Mutations in a minibinder against a plant leucine-rich repeat protein

The target was the leucine-rich repeat-containing N-terminal plant-type domain-containing protein from Coluteocarpeae.

Target sequence: MSSIHITLSFLFLFIFNFQELFAAPTRHLCRPEQRDALLEFKNEFEVRKSSFDECYVNGSYVSPYPKTVSWTNNSDCCYWDGIKCDAKSGEVIELDLSCSCLHGRLHSHTSQIPSIIENLSHLTSLDLSYNQFSGQIPSIIGNLSHLTSLRLRFNQFFWSDSVFTWKALSSKLSRSIS

Starting binder sequence: MPFRVDIEIIQKEIDGDLYLFVRVITYSDSDYIIEEDFTVDFDGNLFAIPKIIPSKNKTKRQEKIIKLPK

Here is the predicted structure of the unmutated complex.
């Protein structure tokens, strides 16, 4: 008959290892808040035949296709077309909806734009180019303090005579804190 | 008065220095167009202060390279 100490040690090691295995997936998975924010953003737009035959993206000519078709509730948003996550944290860092056959109006006062700002605060790259987006460019995009690349060309966006502010260098503040 | 606009703002590091590459293209149906006055503060925040100016051209293209403070 094994001693109670040996039995408890095996159970402890087994439970501890089991918890370690299931704790790790969250680093590679999209947080539900990020996924839901992206799905709310998608629901503002419709897929429509592109007005572009080709798009010049990242040094290449590419054909339009509806990237958001891959955006489903039963998949990890870090593997969606146009989404890139930081491998270490799992935060969404890139939203590339360029050349995506999208049509719709952006509204700075809808829940969709504030949700993106609140839940994708680590975004470093935002590309909405080569679509049929319209509306005013929301000034709150400038609150994406980690953003280093913003591309809004080849749409129907409007800009008023309001002051535009873009905070590009929050990484300086992060380094000073750490 | 709204103006249709194309915007690209890209931060790049070149030889250890940080730069902002700013491209703004404004389209107008009127005799006026937006000219942007870009400034950067000590924290590296970009500000664009629009000036509405008379223009016979329907398109205004602004391209700037701004060195950011270290």
């Amino acid at each position: 008959m094994s001693s109670i100490h040996i039995t408890l040690s095996f159970l402890f090691l087994f439970i501890f290892n089991f918890q370690e295995l299931f704790a790790a997936p969250t680093r590679h998975l999209c947080r539900p808040e990020q996924r839901d924010a992206l799905l709310e953003f998608k629901n503002e737009f419709e897929v429509r035949k592109s007005s572009f035959d080709e798009c010049y993206v990242n040094g290449s000519y590419v054909s339009p296709y509806p990237k958001t078709v891959s955006w489903t509730n039963n998949s990890d948003c870090c593997y969606w077309d146009g989404i890139k996550c930081d491998a270490k944290s799992g935060e969404v860092i890139e939203l590339d909806l360029s050349c995506s056959c999208l049509h719709g109006r952006l509204h700075s006062h809808t829940s969709q734009i504030p949700s993106i700002i609140e839940n994708l605060s680590h975004l470093t790259s935002l590309d909405l180019s080569y679509n049929q987006f319209s509306g005013q460019i929301p000034s709150i995009i400038g609150n994406l303090s980690h953003l280093t690349s913003l591309r809004l060309r080849f749409n129907q966006f409007f800009w008023s005579d309001s002051v535009f502010t873009w905070k590009a260098l929050s990484s300086k503040l992060s380094r000073s804190i750490s | 008065m709204p103006f249709r606009v194309d915007i690209e703002i890209i931060q790049k590091e070149i030889d250890g220095d940080l730069y902002l590459f700013v491209r703004v293209i404004t389209y107008s149906d009127s005799d006026y167009i937006i000219e942007e006055d870009f400034t950067v503060d000590f924290d590296g925040n970009l500000f664009a202060i629009p000036k509405i100016i008379p223009s016979k051209n329907k398109t205004k293209r602004q391209e700037k390279i701004i060195k950011l403070p270290k």

Nothing was measured in the lab: the structures were predicted, and each effect was computed from the predicted interface.

The first variant carried P2E, in the binder's N-terminal loop, where Pro2 rested against target Phe158. The modelled interaction got stronger, and this became the current lead. Glu2 kept that packing and added a hydrogen bond to target Gln136, which a proline side chain cannot make and which may explain the gain. Elsewhere, binder Ile34 met target Ser160, while binder Val24 left target Trp159.

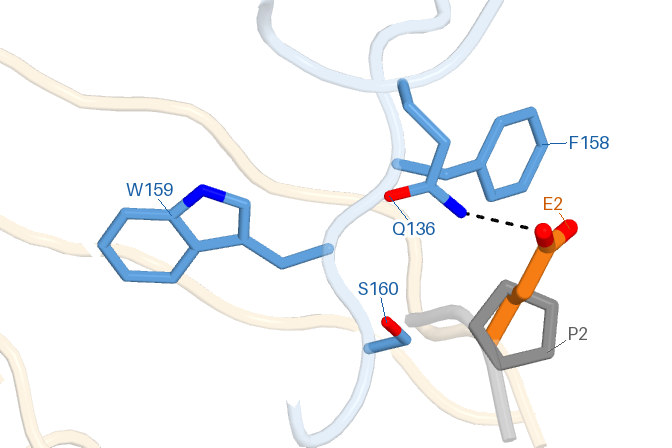
P2E, with the old side chain in gray, the new one in orange, and target Gln136, Phe158, Trp159 and Ser160 in blue. In every panel, a dashed line is a polar contact in that particular model; the description keeps to bonds found in a majority of the models.

F42D changed a binder loop residue that had no lasting contact with the target. The modelled interaction became far weaker, and the binder could no longer be placed reliably. No direct contact accounted for this; perhaps Phe42 supported the binder's own fold in a way that a small, charged aspartate could not.

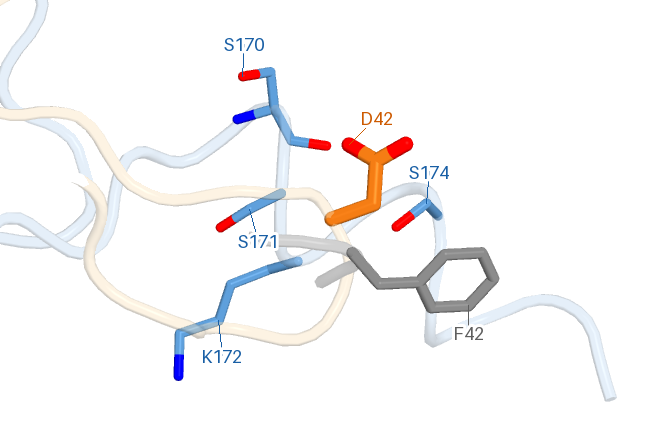
F42D, overlaid on the earlier design's pose, with target Ser170, Ser171, Lys172 and Ser174.

Next came Q11L/F38W. Gln11, in the binder's first strand, packed against target Thr148 and shared a backbone hydrogen bond with it, while Phe38, in the third strand, touched target Trp159. The pair greatly weakened the modelled interaction and left the binding geometry uncertain. Either losing the polar glutamine or fitting in a larger ring could have been responsible.

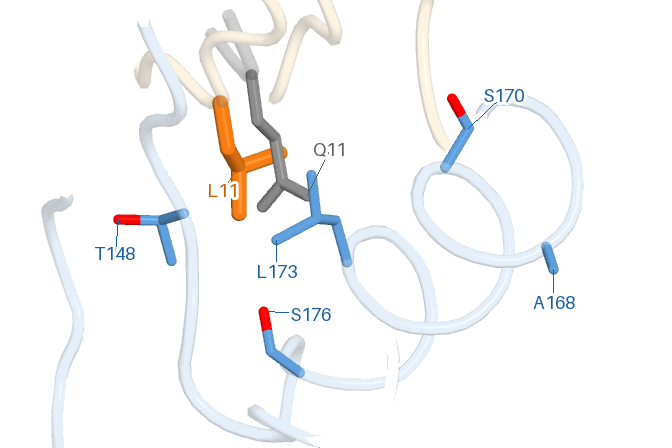
Q11L, shown with target Thr148, Ala168, Ser170, Leu173 and Ser176.

F3L altered a binder loop residue whose backbone was hydrogen-bonded to that of target Trp159. The modelled interaction came out weaker. Leu3 preserved the bond, although binder Ile34 lost its contact with target Ser160. The local contacts offered no clear reason why phenylalanine did better.

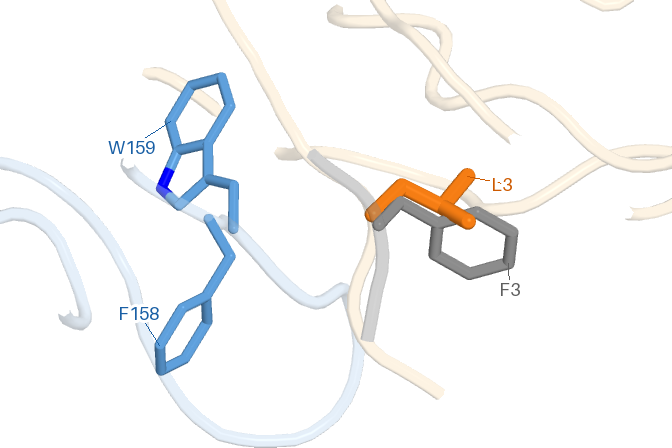
F3L beside target Phe158 and Trp159.

In the binder's third strand, E36F replaced a glutamate that lay against target Trp159. The modelled interaction was essentially unchanged, so the current lead stayed. Phe36 packed against the same tryptophan, and binder Asn45 reached target Lys167, but binder Ile34 and Ala48 lost touch with target Ser160 and Trp159, respectively. An aromatic ring is a natural partner for tryptophan, though here the gains and losses may have cancelled.

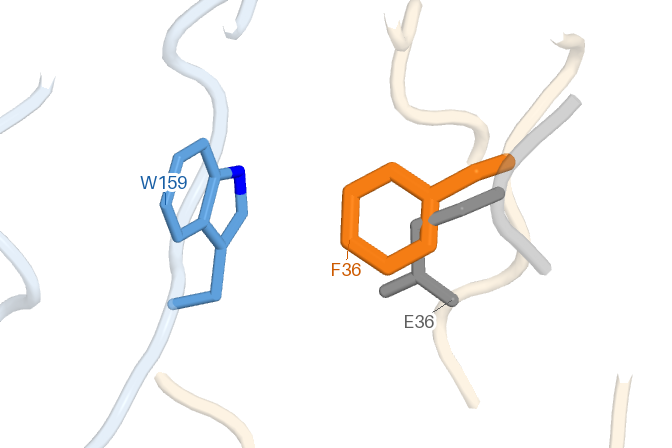
E36F beside target Trp159.

I34L/A48I involved the binder's third and fourth strands. Ile34 had touched target Ser160, and Ala48 had packed against target Trp159 and Phe164 while pairing with the Phe164 backbone. Together the mutations strengthened the modelled interaction, and both were carried forward. Leu34 now lay against target Trp159, and Ile48 kept the alanine's contacts with a larger side chain. Binder Ile49 also gained target Val163, and binder Pro50 gained Trp159. Fuller burial of these target aromatics was the likely benefit, though neither mutation could be credited alone.

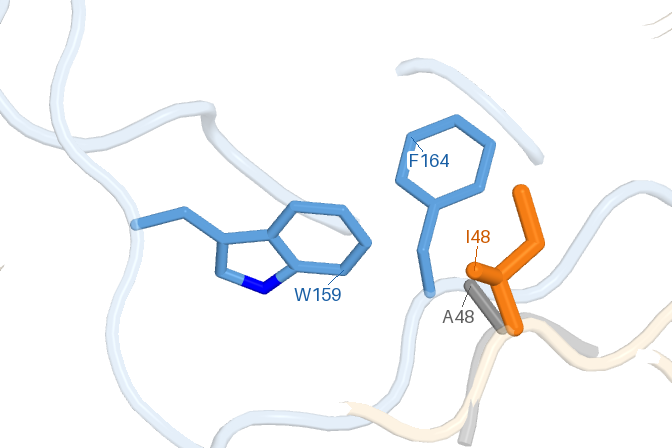
A48I with target Trp159 and Phe164.

At the binder's N-terminus, M1N replaced a methionine that only grazed target Ser160. It made no appreciable difference to the modelled interaction and was not kept. Asn1 brushed the same serine just as lightly, suggesting that this position contributed little.

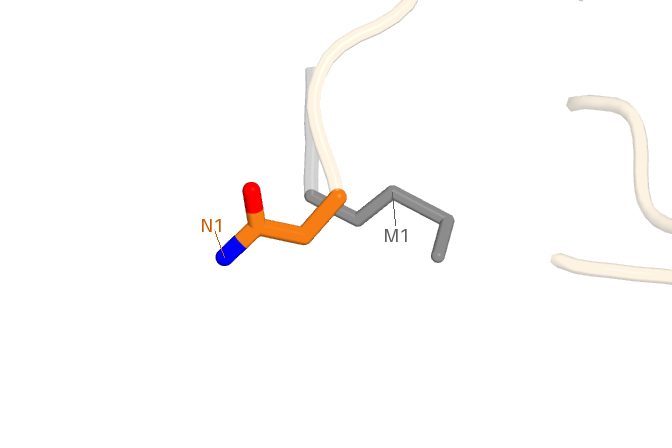
M1N, with no target residue near enough to be drawn.

The following variant combined I7L/E36F. Ile7, in the binder's first strand, packed against target Ile137 and Trp159 and paired with the backbone of target Leu152; binder Glu36 still lay against Trp159. The modelled interaction grew stronger, making this the current lead. Leu7 retained the backbone bond but packed against target Leu152 and Phe164, while Phe36 sat on Trp159. Binder Pro50 picked up target Val163, and binder Asp6 lost its salt bridge to target Arg153. Leucine's shape may have fitted this hydrophobic patch better. However, E36F had been neutral only before Leu34 and Ile48 arrived, so it could also have helped here.

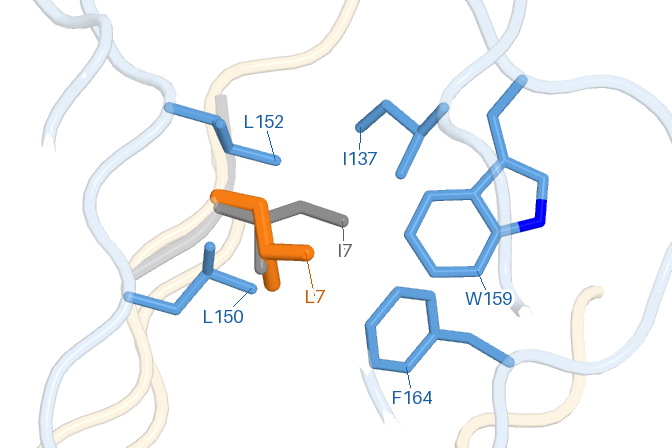
I7L among target Ile137, Leu150, Leu152, Trp159 and Phe164.

V5W/L34V enlarged one binder side chain and shortened another. Val5, in the first strand, touched target Ile137, Phe158 and Trp159 and paired with the Phe157 backbone; Leu34 also touched Trp159. The result was a weaker modelled interaction. Trp5 added packing against target Phe157 and Phe164 and a hydrogen bond to the Phe158 backbone, but Val34 made no stable contact. Binder Asp6 and Asn45 lost their bonds to the backbones of target Phe154 and Ala168, and binder Pro50 left target Asp161. The bulky indole may have displaced its surroundings, or valine may have been too short to cover Trp159.

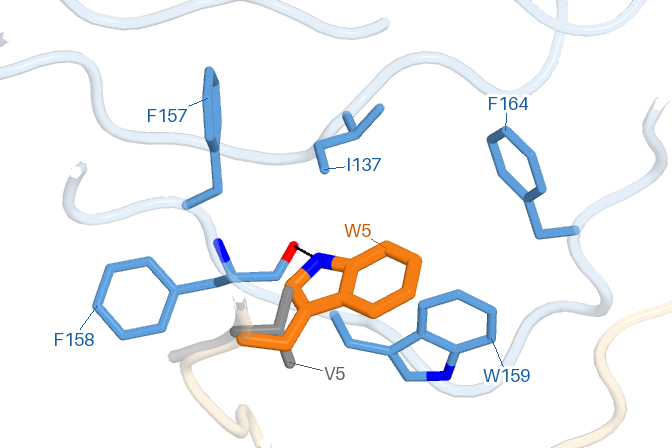
V5W with target Ile137, Phe157, Phe158, Trp159 and Phe164.

Both mutations in R4K/E8M fell in the binder's first strand. Arg4 hydrogen-bonded to the backbone of target Asn155 and packed against Gln156, while Glu8 formed salt bridges with target Arg151 and Arg153. The modelled interaction weakened. Lys4 still touched Gln156 and Met8 still lay along the arginines, but the hydrogen bond and salt bridges were gone. Packing alone apparently did not replace these polar contacts, although the cost could not be assigned to either mutation.

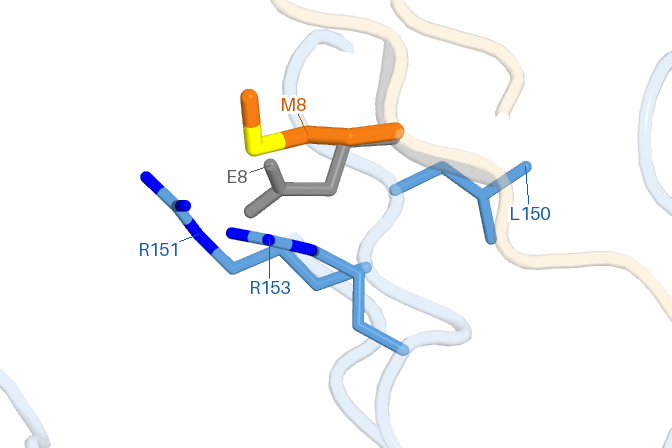
E8M beside target Leu150, Arg151 and Arg153.

P69D lay in the binder's C-terminal loop, where the proline had no persistent target contact in the current lead. The modelled interaction stayed about level, and the mutation was left behind. Asp69 formed a backbone hydrogen bond with target Lys172, but such a bond on a presumably mobile tail may be worth little.

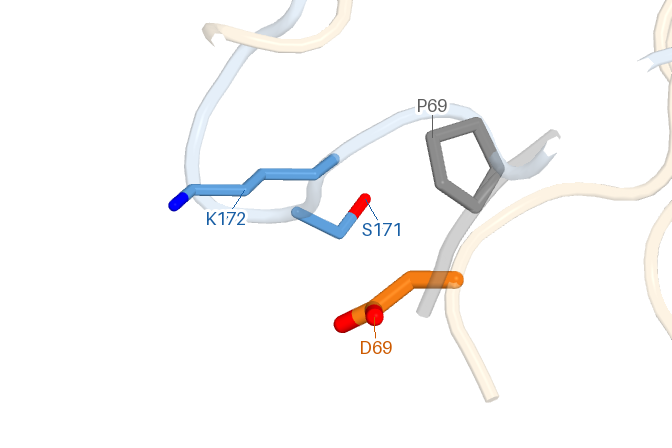
P69D with target Ser171 and Lys172.

L7P returned to the binder's first strand, where Leu7 packed against target Leu152 and Phe164 and bonded to the Leu152 backbone. This time the modelled interaction was much weaker. Pro7 retained a backbone bond to Leu152 and touched it and target Ile137, but no longer Phe164. Binder Glu8 lost its salt bridge to target Arg153, and binder Ile9 came off target Leu150. New contacts from binder Glu2 to target Gln136 and binder Val5 to target Phe157 did not compensate. Proline lacks an amide hydrogen and restricts the backbone, so it probably distorted the paired strand.

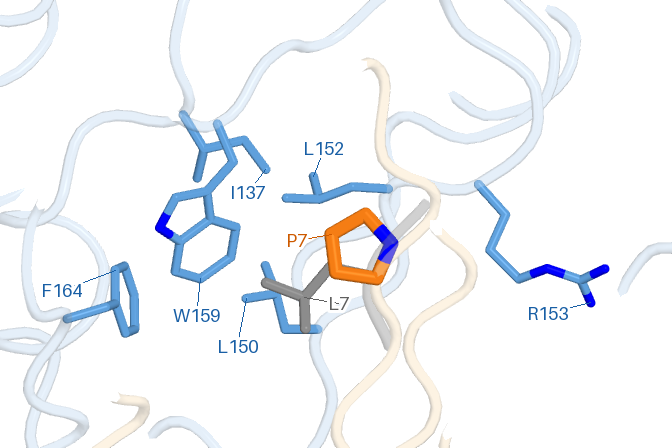
L7P among target Ile137, Leu150, Leu152, Arg153, Trp159 and Phe164.

E2D/E8D shortened two acidic binder residues: Glu2, which at this stage simply rested on target Phe158, and Glu8, the partner of target Arg151 and Arg153. The modelled interaction held roughly steady, and the current lead was retained. Asp2 stayed on Phe158. Asp8 lost the salt bridges but touched Arg153 and hydrogen-bonded to the backbone of target Leu152, while binder Asp43 gained a salt bridge to target Arg175. The bridges from position 8 thus seemed replaceable, perhaps because the negative charge remained and other polar contacts formed.

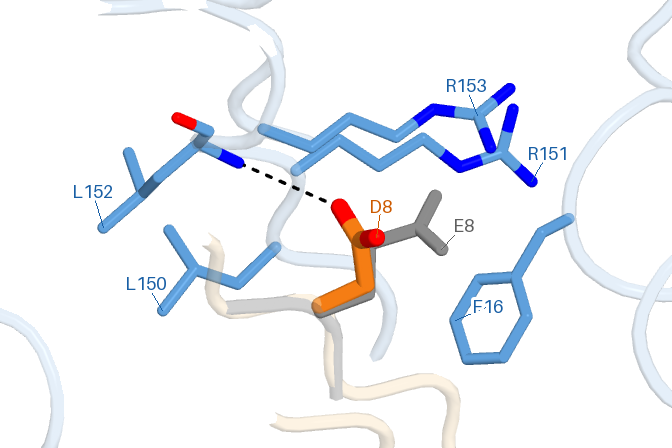
E8D, with the earlier binder overlaid on the new pose, near target Phe16, Leu150, Arg151, Leu152 and Arg153.

L7M/K70Q changed the binder leucine that sat against target Leu152 and Phe164, along with a terminal lysine that had no regular target partner. The modelled interaction weakened sharply. The binder shifted position, and neither Met7 nor Gln70 held a contact. A poor fit of the longer, more flexible methionine seemed the likelier cause, given its central location, but an effect of K70Q could not be excluded.

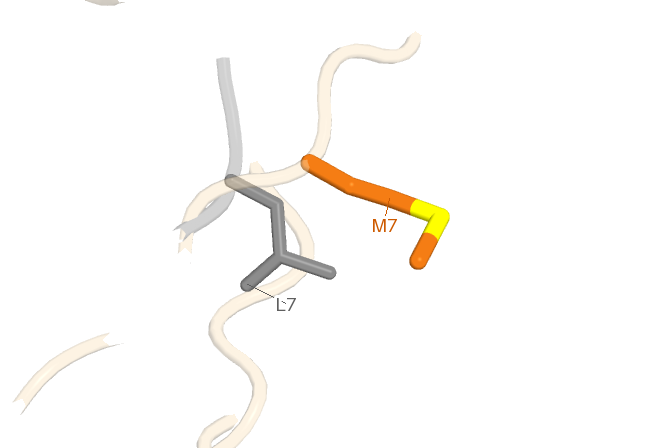
L7M, with the earlier binder overlaid on the new pose and no target residue close enough to show.

In E8R/L18Q, the binder glutamate paired with target Arg151 and Arg153 became an arginine, and Leu18, a second-strand residue without sustained target contact, became a glutamine. A far weaker modelled interaction followed, with no dependable placement of the binder. Repulsion between Arg8 and the target arginines was a plausible reason, though the polar glutamine might also have disturbed the binder's fold.

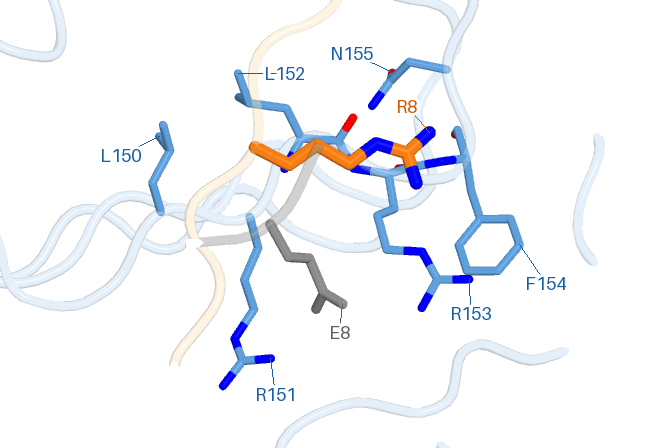
E8R, overlaid on the earlier design's pose, with target residues Leu150 through Asn155.

I9M/L46I involved the binder's first and fourth strands. Ile9 paired with the backbone of target Leu150 and packed against Leu150, Phe164 and Trp166; Leu46 both paired with and packed against target Trp166. The modelled interaction lost strength. Ile46 kept the leucine's contacts, but Met9 no longer reached Phe164, and neither did binder Leu7. The salt bridge from binder Glu8 to target Arg153 and the bond from binder Asn45 to target Ala168 also disappeared. Looser packing around Phe164, from either mutation, may have been the cause.

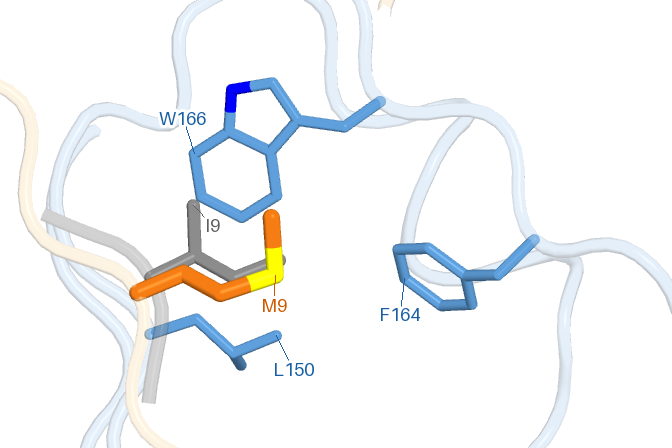
I9M with target Leu150, Phe164 and Trp166.

M1E/L34Y replaced binder Met1, which skimmed target Trp159 and Ser160, and binder Leu34, which packed against Trp159. The modelled interaction was much the same, and neither mutation was adopted. Glu1 had no settled contact, whereas Tyr34 kept the packing and added a hydrogen bond to the Trp159 backbone. Binder Asp6 regained its salt bridge with target Arg153, and binder Pro50 left target Val163. Position 34 appeared to tolerate a larger residue that still reached the tryptophan.

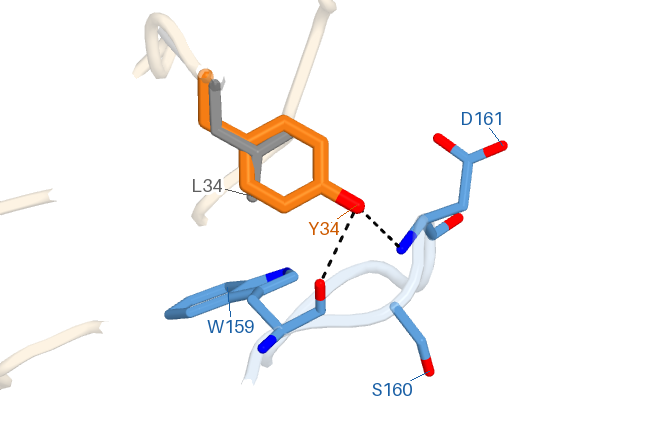
L34Y beside target Trp159, Ser160 and Asp161.

The best design overall carried P2E/I7L/I34L/E36F/A48I. Its modelled interaction was far stronger than that of the starting binder, and its interface was predicted with confidence.

Final binder sequence: MEFRVDLEIIQKEIDGDLYLFVRVITYSDSDYILEFDFTVDFDGNLFIIPKIIPSKNKTKRQEKIIKLPK

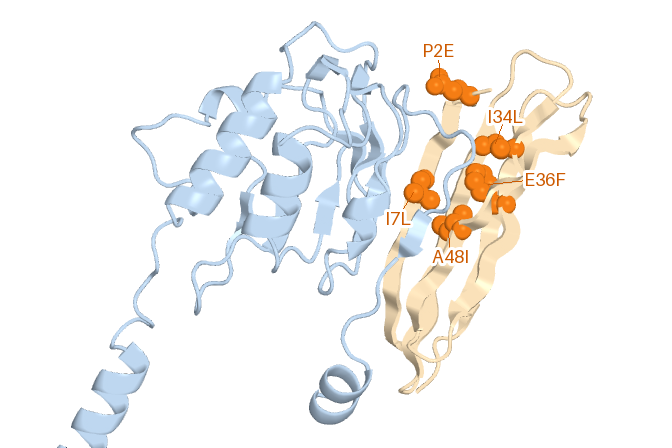
The whole final complex, with the target in pale blue, the binder in pale orange, and side chains that differ from the start as orange spheres.

For this target, the predictions favored backbone pairing supported by well-fitted hydrophobic side chains. Binder positions 3, 5, 7, 9 and 11 bonded along the target backbone from Trp159 to Thr148, while binder positions 46 and 48 paired with target Trp166 and Phe164. Medium-sized aliphatic residues, namely binder Val5, Leu7, Ile9, Leu46 and Ile48, covered the hydrophobic surface there, and binder Leu34 and Phe36 added packing around target Trp159. Among polar residues, the preferred binder had an acid at position 2, an arginine at 4 reaching the target Asn155 backbone, and an acid at 8 facing target Arg151 and Arg153.

The predictions disfavored proline at binder position 7, leucine in place of Phe3, and aspartate in place of Phe42, even though Phe42 had no lasting target contact. With less certainty, because the mutations came in pairs, they also argued against methionine at 7 or 9, tryptophan at 5 or 38, leucine at 11, valine at 34, and a neutral or positive residue at 8. Changes at binder positions 1 and 69 offered little, and an added contact was no guarantee of a stronger modelled interaction.